The starting design is an 86-residue minibinder whose three helices sit against a GrpB family protein from the Parcubacteria group.

Target sequence: MKELDKNIKRKYSFSEYDPNWKAQFSSIENFLTNIFGNKATKIEHVGSTSIEGMKAKPLIDVLVAVEKVEAFDKEKQAIVEAGYEWGENYIAPNTLLFFKLGPDGEKLENIHVCEIESAKARQFIIMRDYLRTHPEKARDYSDLKQRNVELYPNDYPAYREAKTAFLNQLELEAYEWFKTIRLDIRI

Starting design: MATEREQAAVLERRSSRLLRKFREFAEYFDPNDEEDRADYEGWQETINDFAANGPALYMSYAFWEDIDDLEDLIEERIRRKRRARR

The two are predicted to dock like this:
């Protein structure tokens, strides 16, 4: 297949799965365990980099699941001192976001602090577990990302619409799968 | 769920990286550049959607990926604009 225009390729960059992402997550997990202690019910690798074989931006998503989101002033300070930026409580209630940037301004790591019973925490875990156990679905999502780059190189709303339609359907499938395998899976 | 006031407060503070990067791109905007016009319009439309529909959107997995995707797209355009000025 022909190479996309160099400007278009730079806009939409995905990597092949990198096994080193597991080691990066482990390092972040240790760091966050030291910060949150037993306030964190779980610390989980989530998002596309948590799924072996999936094409993904090299952006590590980490979920810190807590019983209740507090101000976490000391924890926030420690995370910021380690080089993360604190994102405002942008849209999701009771959620903290921290992110770390690389030398070119690209996001390298996201830390999502969410209540364990929140929709966001559950969706991260269920989507991850579904894709980990359904490699054909993971391939479908990787192929969609690549196809959207080719179809909508300069039309972000169309790119987003196509991706959203696919992900909304995938999410319905993942939720139904989750109901059939276990009703009380701990998140 | 986030209330209308919470959404407005986030946007008013200009605290999200997405909004900050979009404003930075706007400083490089060239109205004679077709790519700039298309990107600016499409990104503004998406950002307006996030502001208007945030509470419903955070209930979907796709929304969280949209935030990261859009931030990276804007950042890449800013990098290209900076390189072109040198």
């Amino acid at each position: 297949m022909k190479e996309l225009d160099k400007n278009i390729k730079r806009k939409y960059s995905f990597s092949e799965y990198d096994p080193n992402w597991k080691a990066q997550f482990s390092s972040i997990e240790n760091f966050l365990t030291n910060i949150f202690g037993n306030k964190a019910t779980k610390i989980e690798h989530v998002g596309s980099t948590s799924i072996e074989g999936m094409k993904a931006k090299p952006l590590i998503d980490v979920l810190v699941a807590v019983e209740k989101v507090e101000a976490f002033d000391k924890e926030k300070q420690a995370i910021v001192e380690a080089g993360y930026e604190w994102g405002e409580n942008y849209i999701a209630p009771n959620t903290l976001l921290f992110f770390k940037l690389g030398p070119d301004g690209e996001k390298l790591e996201n830390i999502h602090v969410c209540e364990i019973e929140s929709a966001k925490a559950r969706q991260f875990i269920i989507m991850r577990d579904y894709l980990r156990t359904h490699p054909e679905k993971a391939r479908d999502y990787s192929d969609l990302k690549q196809r959207n780059v080719e179809l909508y190189p300069n039309d972000y709303p169309a790119y987003r619409e196509a991706k959203t339609a696919f992900l909304n359907q995938l999410e319905l499938e993942a939720y139904e799968w989750f109901k059939t395998i276990r009703l009380d899976i701990r998140i | 769920m986030a209330t209308e006031r919470e959404q407005a407060a986030v946007l008013e503070r200009r605290s999200s990286r997405l909004l900050r990067k979009f404003r930075e791109f706007a400083e490089y905007f060239d109205p004679n550049d077709e790519e700039d016009r298309a990107d600016y319009e499409g990104w503004q439309e998406t950002i307006n959607d996030f502001a208007a529909n945030g509470p419903a959107l955070y209930m979907s997995y796709a929304f969280w990926e949209d935030i990261d995707d859009l931030e990276d797209l804007i950042e890449e355009r800013i990098r290209r604009k900076r390189r072109a000025r040198r």

Helix 3 supplies most of the interface, reaching from target Met127 and Leu167 to target Arg10 and Lys11, and pairing acidic side chains with basic ones along the way. Helix 2 lies against target Tyr156 and Arg160, and helix 1 meets the loop around target Tyr90.

All structures and binding changes here are computed predictions, not laboratory observations. Each candidate is built from the best design so far, the parent, and compared with it. Residues belong to the binder unless marked as the target's.

What does Phe50Ile + Asp69Glu do? Phe50 in helix 2 rests on target Arg160, while Asp69 in helix 3 forms salt bridges with target Lys57 and Lys163.

Result: The candidate comes out ahead in the prediction and becomes the parent. The pose shifts, and Ile50 only grazes the arginine. Glu69 keeps the bridge to target Lys163 and trades the other for a hydrogen bond to target Tyr159. Its extra reach may help, though neither edit is tested alone.

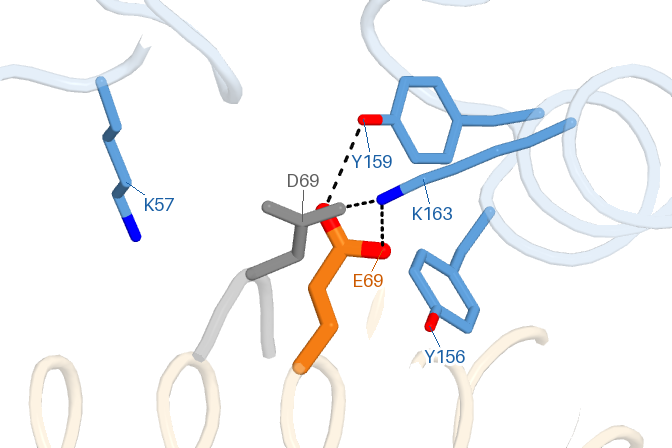
Asp69Glu, with the old side chain gray, the new one orange, and target Lys57, Tyr156, Tyr159 and Lys163 blue. These views use one predicted model apiece and draw its polar contacts as dashes; some don't hold up in repeat predictions, and the text doesn't count them.

How does Ser60Asp + Glu69Ser + Ala84Leu fare? Ser60, in the loop before helix 3, hydrogen-bonds to target Asn168. Glu69 holds target Tyr159 and Lys163, and Ala84 has no regular partner.

Result: It falls far behind in the prediction. The binder cannot be placed reliably, so its new contacts are unknown. Serine at 69 cannot form a salt bridge, which is one plausible cost.

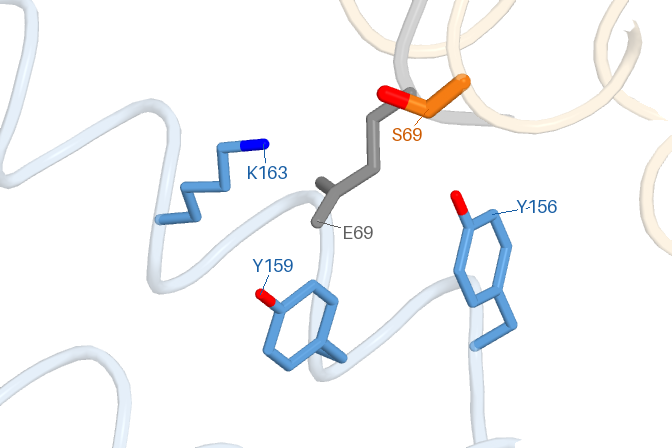
Glu69Ser beside target Tyr156, Tyr159 and Lys163.

What about Trp43Val + Arg80Asn? Trp43 in helix 2 leans on target Tyr156, while Arg80, late in helix 3, makes no lasting contact.

Result: The prediction puts it behind the parent. Asn80 brushes target Asp104, Val43 loses the tyrosine, and nearby Thr46 lets go of target Tyr156 and Arg160. Valine is probably too small to replace the broad tryptophan ring.

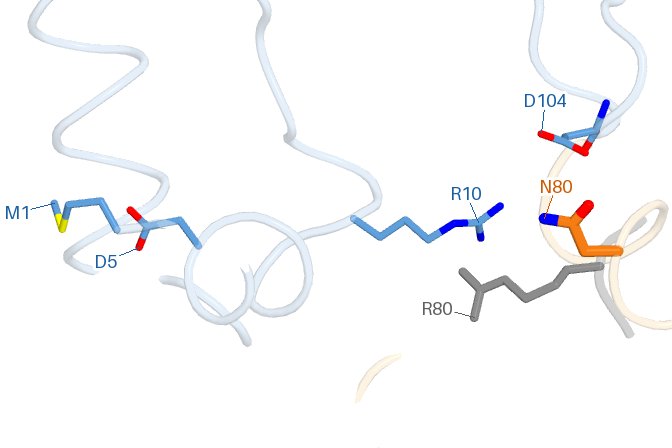
Arg80Asn with target Met1, Asp5, Arg10 and Asp104.

Where does Arg13Ile + Ser60Leu + Glu76Trp land? Arg13 in helix 1 touches target Ile91, Ser60 bonds to target Asn168, and Glu76 in helix 3 pairs with target Lys57.

Result: It lands behind in the prediction, in a shifted pose. Ile13 keeps its neighbor, and Trp76 lies against target Asn7, Arg10 and Lys11. The hydrogen bond at 60 and salt bridge at 76 are gone, which may outweigh the added packing.

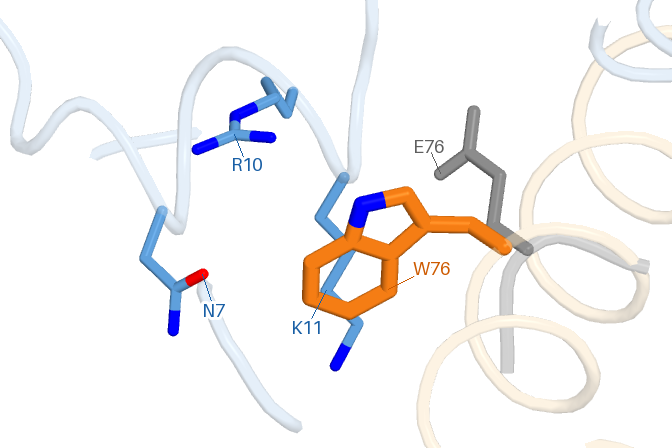
Glu76Trp near target Asn7, Arg10 and Lys11, with the old binder overlaid on the new pose.

What happens with Trp43Leu + Arg80Ile? In the parent, Trp43 meets target Tyr156 and Arg80 is unengaged.

Result: This pair comes out far behind in the prediction. Ile80 skims target Lys9 and Arg10, Leu43 finds no stable partner, and Glu69 loses its bond to target Tyr159. Hydrophobicity alone seems insufficient at 43.

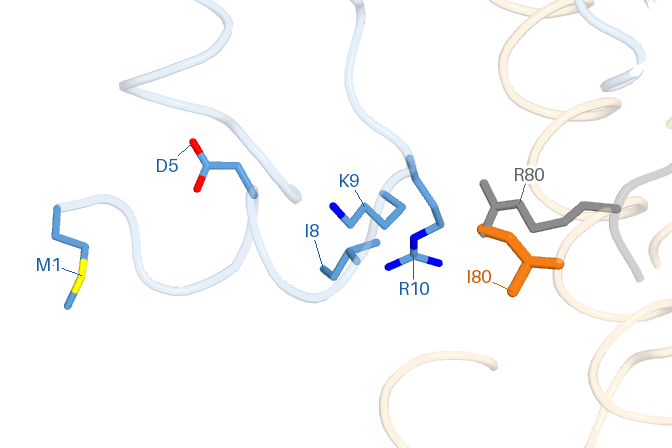
Arg80Ile among target Ile8, Lys9 and Arg10.

How does Ala62Thr + Trp64Val compare? Both sit early in helix 3, Ala62 against target Thr164 and Leu167, and Trp64 just reaching target Ile91.

Result: The candidate is far behind in the prediction. Thr62 keeps the same neighbors and Val64 grazes target His112, but the binder moves and Tyr61 loses target Met127. Both new residues branch at the beta carbon, which helices tend to disfavor, so they may unsettle this turn.

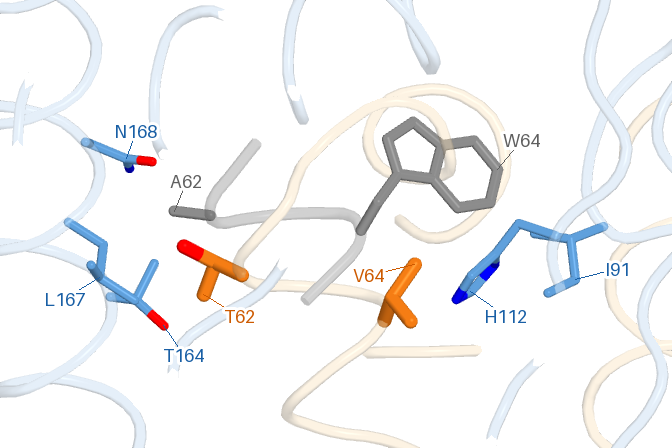
Ala62Thr + Trp64Val with target Ile91, His112, Thr164 and Leu167.

What comes of Gln7Tyr + Tyr61Phe + Arg80Glu? Gln7 in helix 1 and Arg80 lack regular partners. Tyr61, at the start of helix 3, sits against target Gln123, Met127 and Glu171.

Result: It comes out ahead in the prediction, and all three edits carry forward. Phe61 keeps those contacts and adds target Leu167, a nonpolar neighbor that may suit a ring without a hydroxyl. Tyr7 settles on target Pro93, as do Ala2 and Glu6, while Glu80 stays free. Either patch could account for the gain.

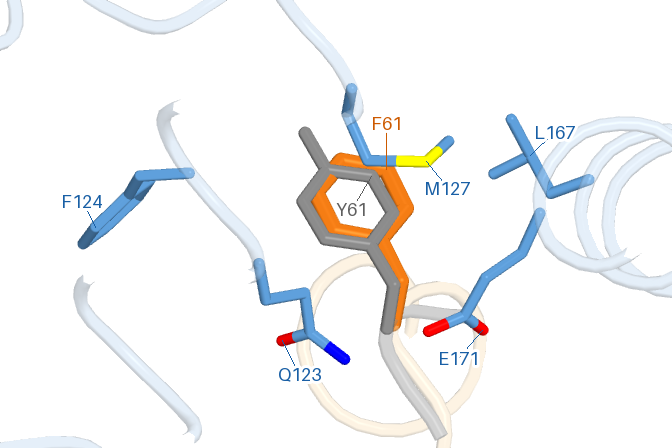
Tyr61Phe amid target Gln123, Phe124, Met127, Leu167 and Glu171.

What is the effect of Tyr7Asn + Leu70Tyr? Tyr7 covers target Pro93, and Leu70, midway along helix 3, touches target Tyr156.

Result: The prediction leaves it far behind the new parent. The pose changes, positions 2, 6 and 7 leave the proline, and Tyr70 makes only glancing contact with target Tyr156. Losing a ring at 7 and adding bulk at 70 could both contribute.

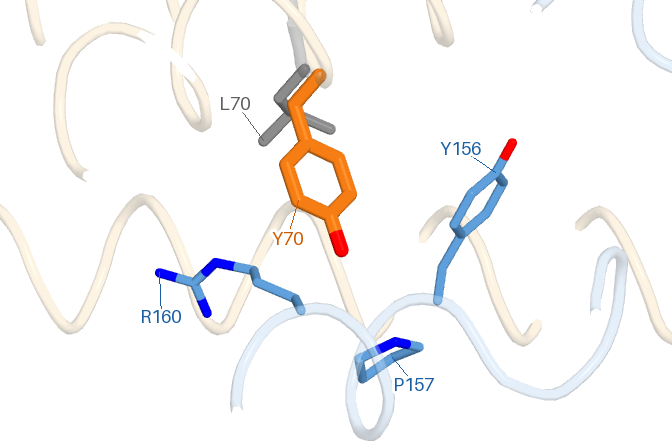
Leu70Tyr next to target Tyr156, Pro157 and Arg160.

How about Val10Tyr + Phe61Trp + Glu76Gln? Val10 in helix 1 lies along target Ile91, Ala92 and Pro93. Phe61 occupies the patch at target Met127 and Leu167, and Glu76 brushes target Arg10 and Lys11.

Result: It ends up far behind in the prediction, with the binder repositioned. Gln76 hydrogen-bonds to the backbone of both basic residues, but Tyr10 retains only target Ile91. Trp61 leaves target Leu167 and Glu171 for a site that includes target Gly47 and Leu131, suggesting that the larger ring does not fit the original spot.

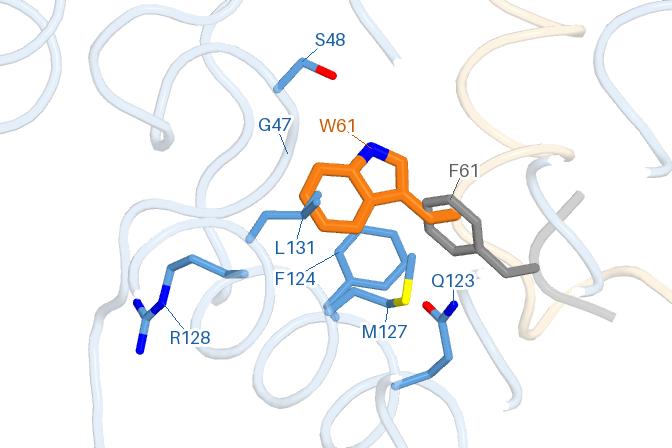
Phe61Trp with target Gly47, Ser48, Gln123, Met127, Arg128 and Leu131.

What does Leu19Glu + Thr46Val + Met59Gly bring? Leu19 in helix 1 has no lasting contact, and Thr46 in helix 2 meets target Tyr156 and Arg160. Loop residue Met59 bonds through its backbone to target Gln123.

Result: This candidate moves ahead in the prediction and takes over as parent. Val46 adds target Pro157, Gly59 preserves the backbone bond, and Asp72 gains a salt bridge to target Lys57. Replacing threonine's hydroxyl with a methyl plausibly suits the tyrosine and proline rings, although the other edits may share the credit.

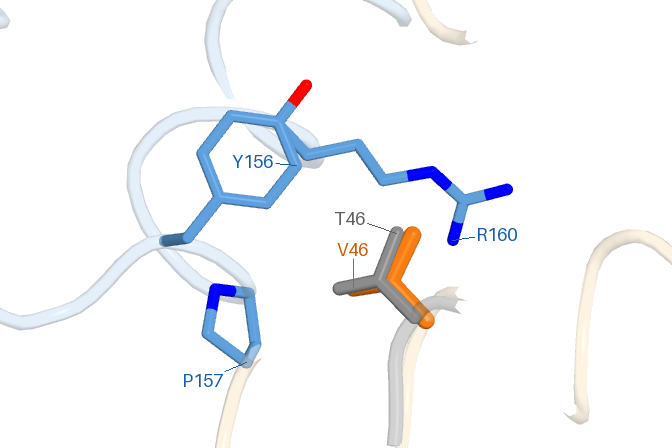
Thr46Val against target Tyr156, Pro157 and Arg160.

Where does Glu75Val + Glu76Leu + Glu80Leu stand? Along helix 3, Glu75 grazes target Lys107, Glu76 rests on target Arg10 near the like-charged target Asp104, and Glu80 just reaches that arginine.

Result: It is about level in the prediction, so the parent stays. Val75 is unengaged, Leu76 meets target Gly105 and Glu106, and Leu80 skims target Asp104. These charges appear dispensable, or else gains and losses cancel.

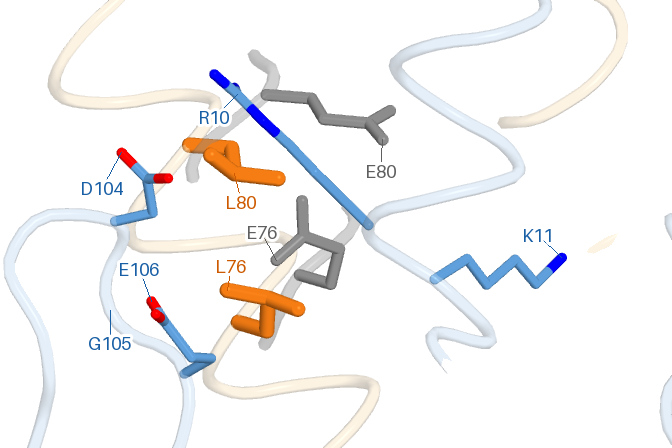
Glu76Leu + Glu80Leu near target Arg10, Lys11, Asp104, Gly105 and Glu106.

What follows from Glu45His + Phe61Ile + Glu75Asp? Glu45 in helix 2 touches target Pro157, Phe61 spans target Gln123, Met127, Leu167 and Glu171, and Glu75 lightly contacts target Lys107.

Result: In the prediction it drops far behind. His45 keeps the proline and Asp75 has no steady partner. Ile61 holds only target Gln123, so the likeliest cost is losing a ring that bridges the patch.

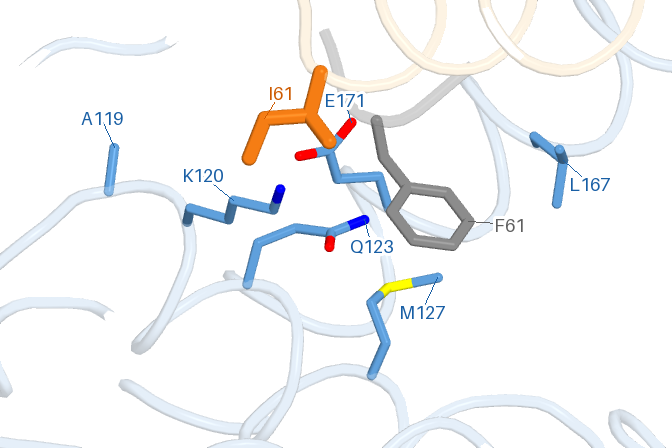
Phe61Ile with target Gln123, Met127, Leu167 and Glu171.

How does Glu6Ile + Arg20Val + Trp43Leu turn out? In helix 1, Glu6 lies on target Pro93 and Arg20 is free, while Trp43 sits against target Tyr156.

Result: It trails far behind in the prediction. None of the new side chains holds a contact, the pose shifts, and Arg14 and Arg17 release target Tyr90. Leucine again seems a poor substitute at 43, though the helix 1 edits may also matter.

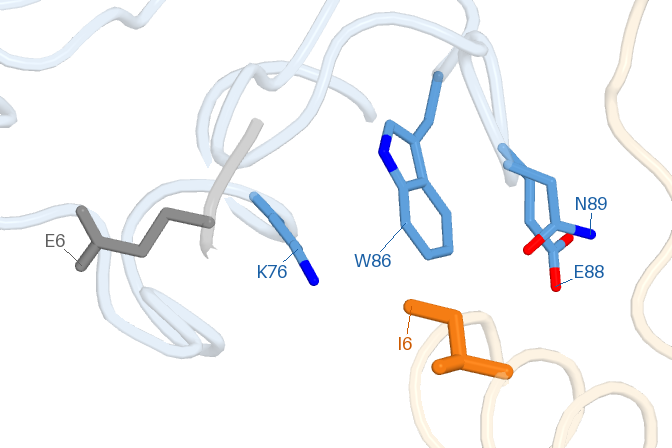
Glu6Ile with target Lys76, Trp86, Glu88 and Asn89, the old binder overlaid on the new pose.

What changes with Trp43Phe + Leu70Phe + Arg83Glu? Trp43 and Leu70 share target Tyr156. Arg83, near the end of helix 3, pairs with target Asp104 close to target Arg10.

Result: The candidate comes out behind in the prediction. Phe70 keeps the tyrosine, but Phe43 does not, and Asp66 loses a hydrogen bond to it. Glu83 gives up the salt bridge. Even an aromatic replacement may lack tryptophan's reach.

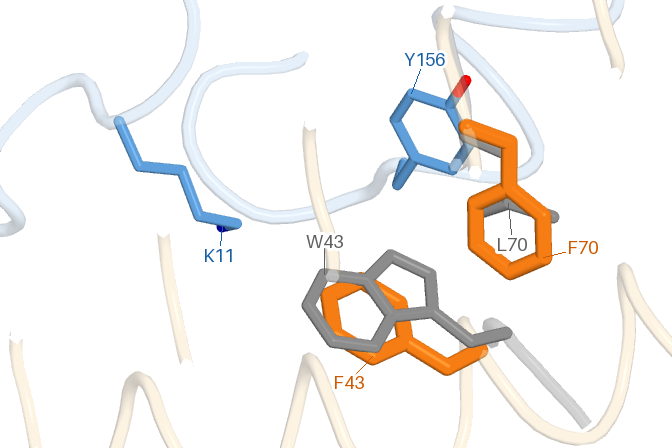
Leu70Phe + Trp43Phe beside target Lys11 and Tyr156.

How does Val46Ile + Phe61Asn + Arg79Tyr perform? Val46 touches target Tyr156, Pro157 and Arg160, and Phe61 covers the patch around target Met127. Arg79 in helix 3 hydrogen-bonds to the backbone of target Asp104 and Gly105.

Result: The prediction places it far behind, in an altered pose. Ile46 keeps its neighbors, and Tyr79 bonds to the backbone of target Pro103 instead. Asn61 retains only target Gln123, while Gly59 and Ser60 lose their hydrogen bonds. A small polar residue probably cannot anchor this corner.

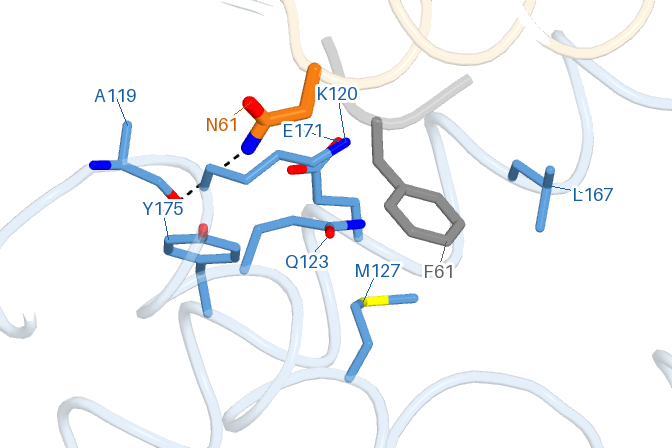
Phe61Asn among target Gln123, Met127, Leu167 and Glu171.

The best design overall carries Gln7Tyr + Leu19Glu + Thr46Val + Phe50Ile + Met59Gly + Tyr61Phe + Asp69Glu + Arg80Glu, and it comes out far ahead of the start in the prediction.

Final design: MATEREYAAVLERRSSRLERKFREFAEYFDPNDEEDRADYEGWQEVINDIAANGPALYGSFAFWEDIDELEDLIEERIREKRRARR

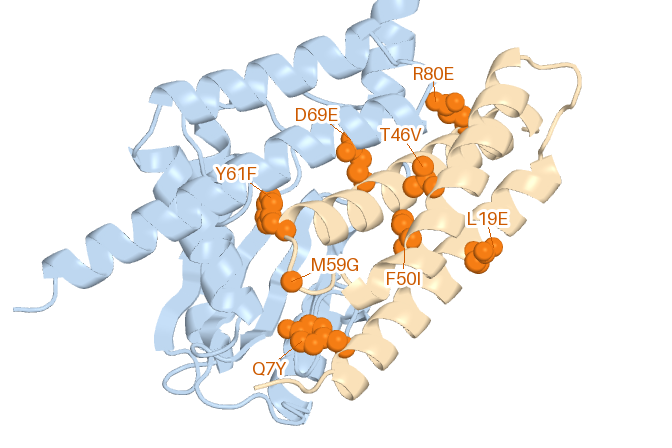
The whole final complex, with the target pale blue, the binder pale orange, and side chains that differ from the start as orange spheres.

So what does this target want? The edits come in groups, so preferences at single positions are inferences. The predictions favor three packing sites: Phe61 against target Met127 and Leu167; Trp43, Val46 and Leu70 around target Tyr156; and Tyr7 with compact Val10 on target Pro93. Polar contacts support them, with acidic side chains at 49, 66, 69 and 72 facing target Arg160, Lys163 and Lys57, and Ser60 bonding to target Asn168.

The predictions disfavor candidates that shrink Trp43, put a larger ring or a nonaromatic residue at 61, enlarge Leu70, replace Ser60, or place beta-branched residues at 62 and 64. The glutamates at 75, 76 and 80 look more forgiving, since making them nonpolar together leaves predicted binding about the same.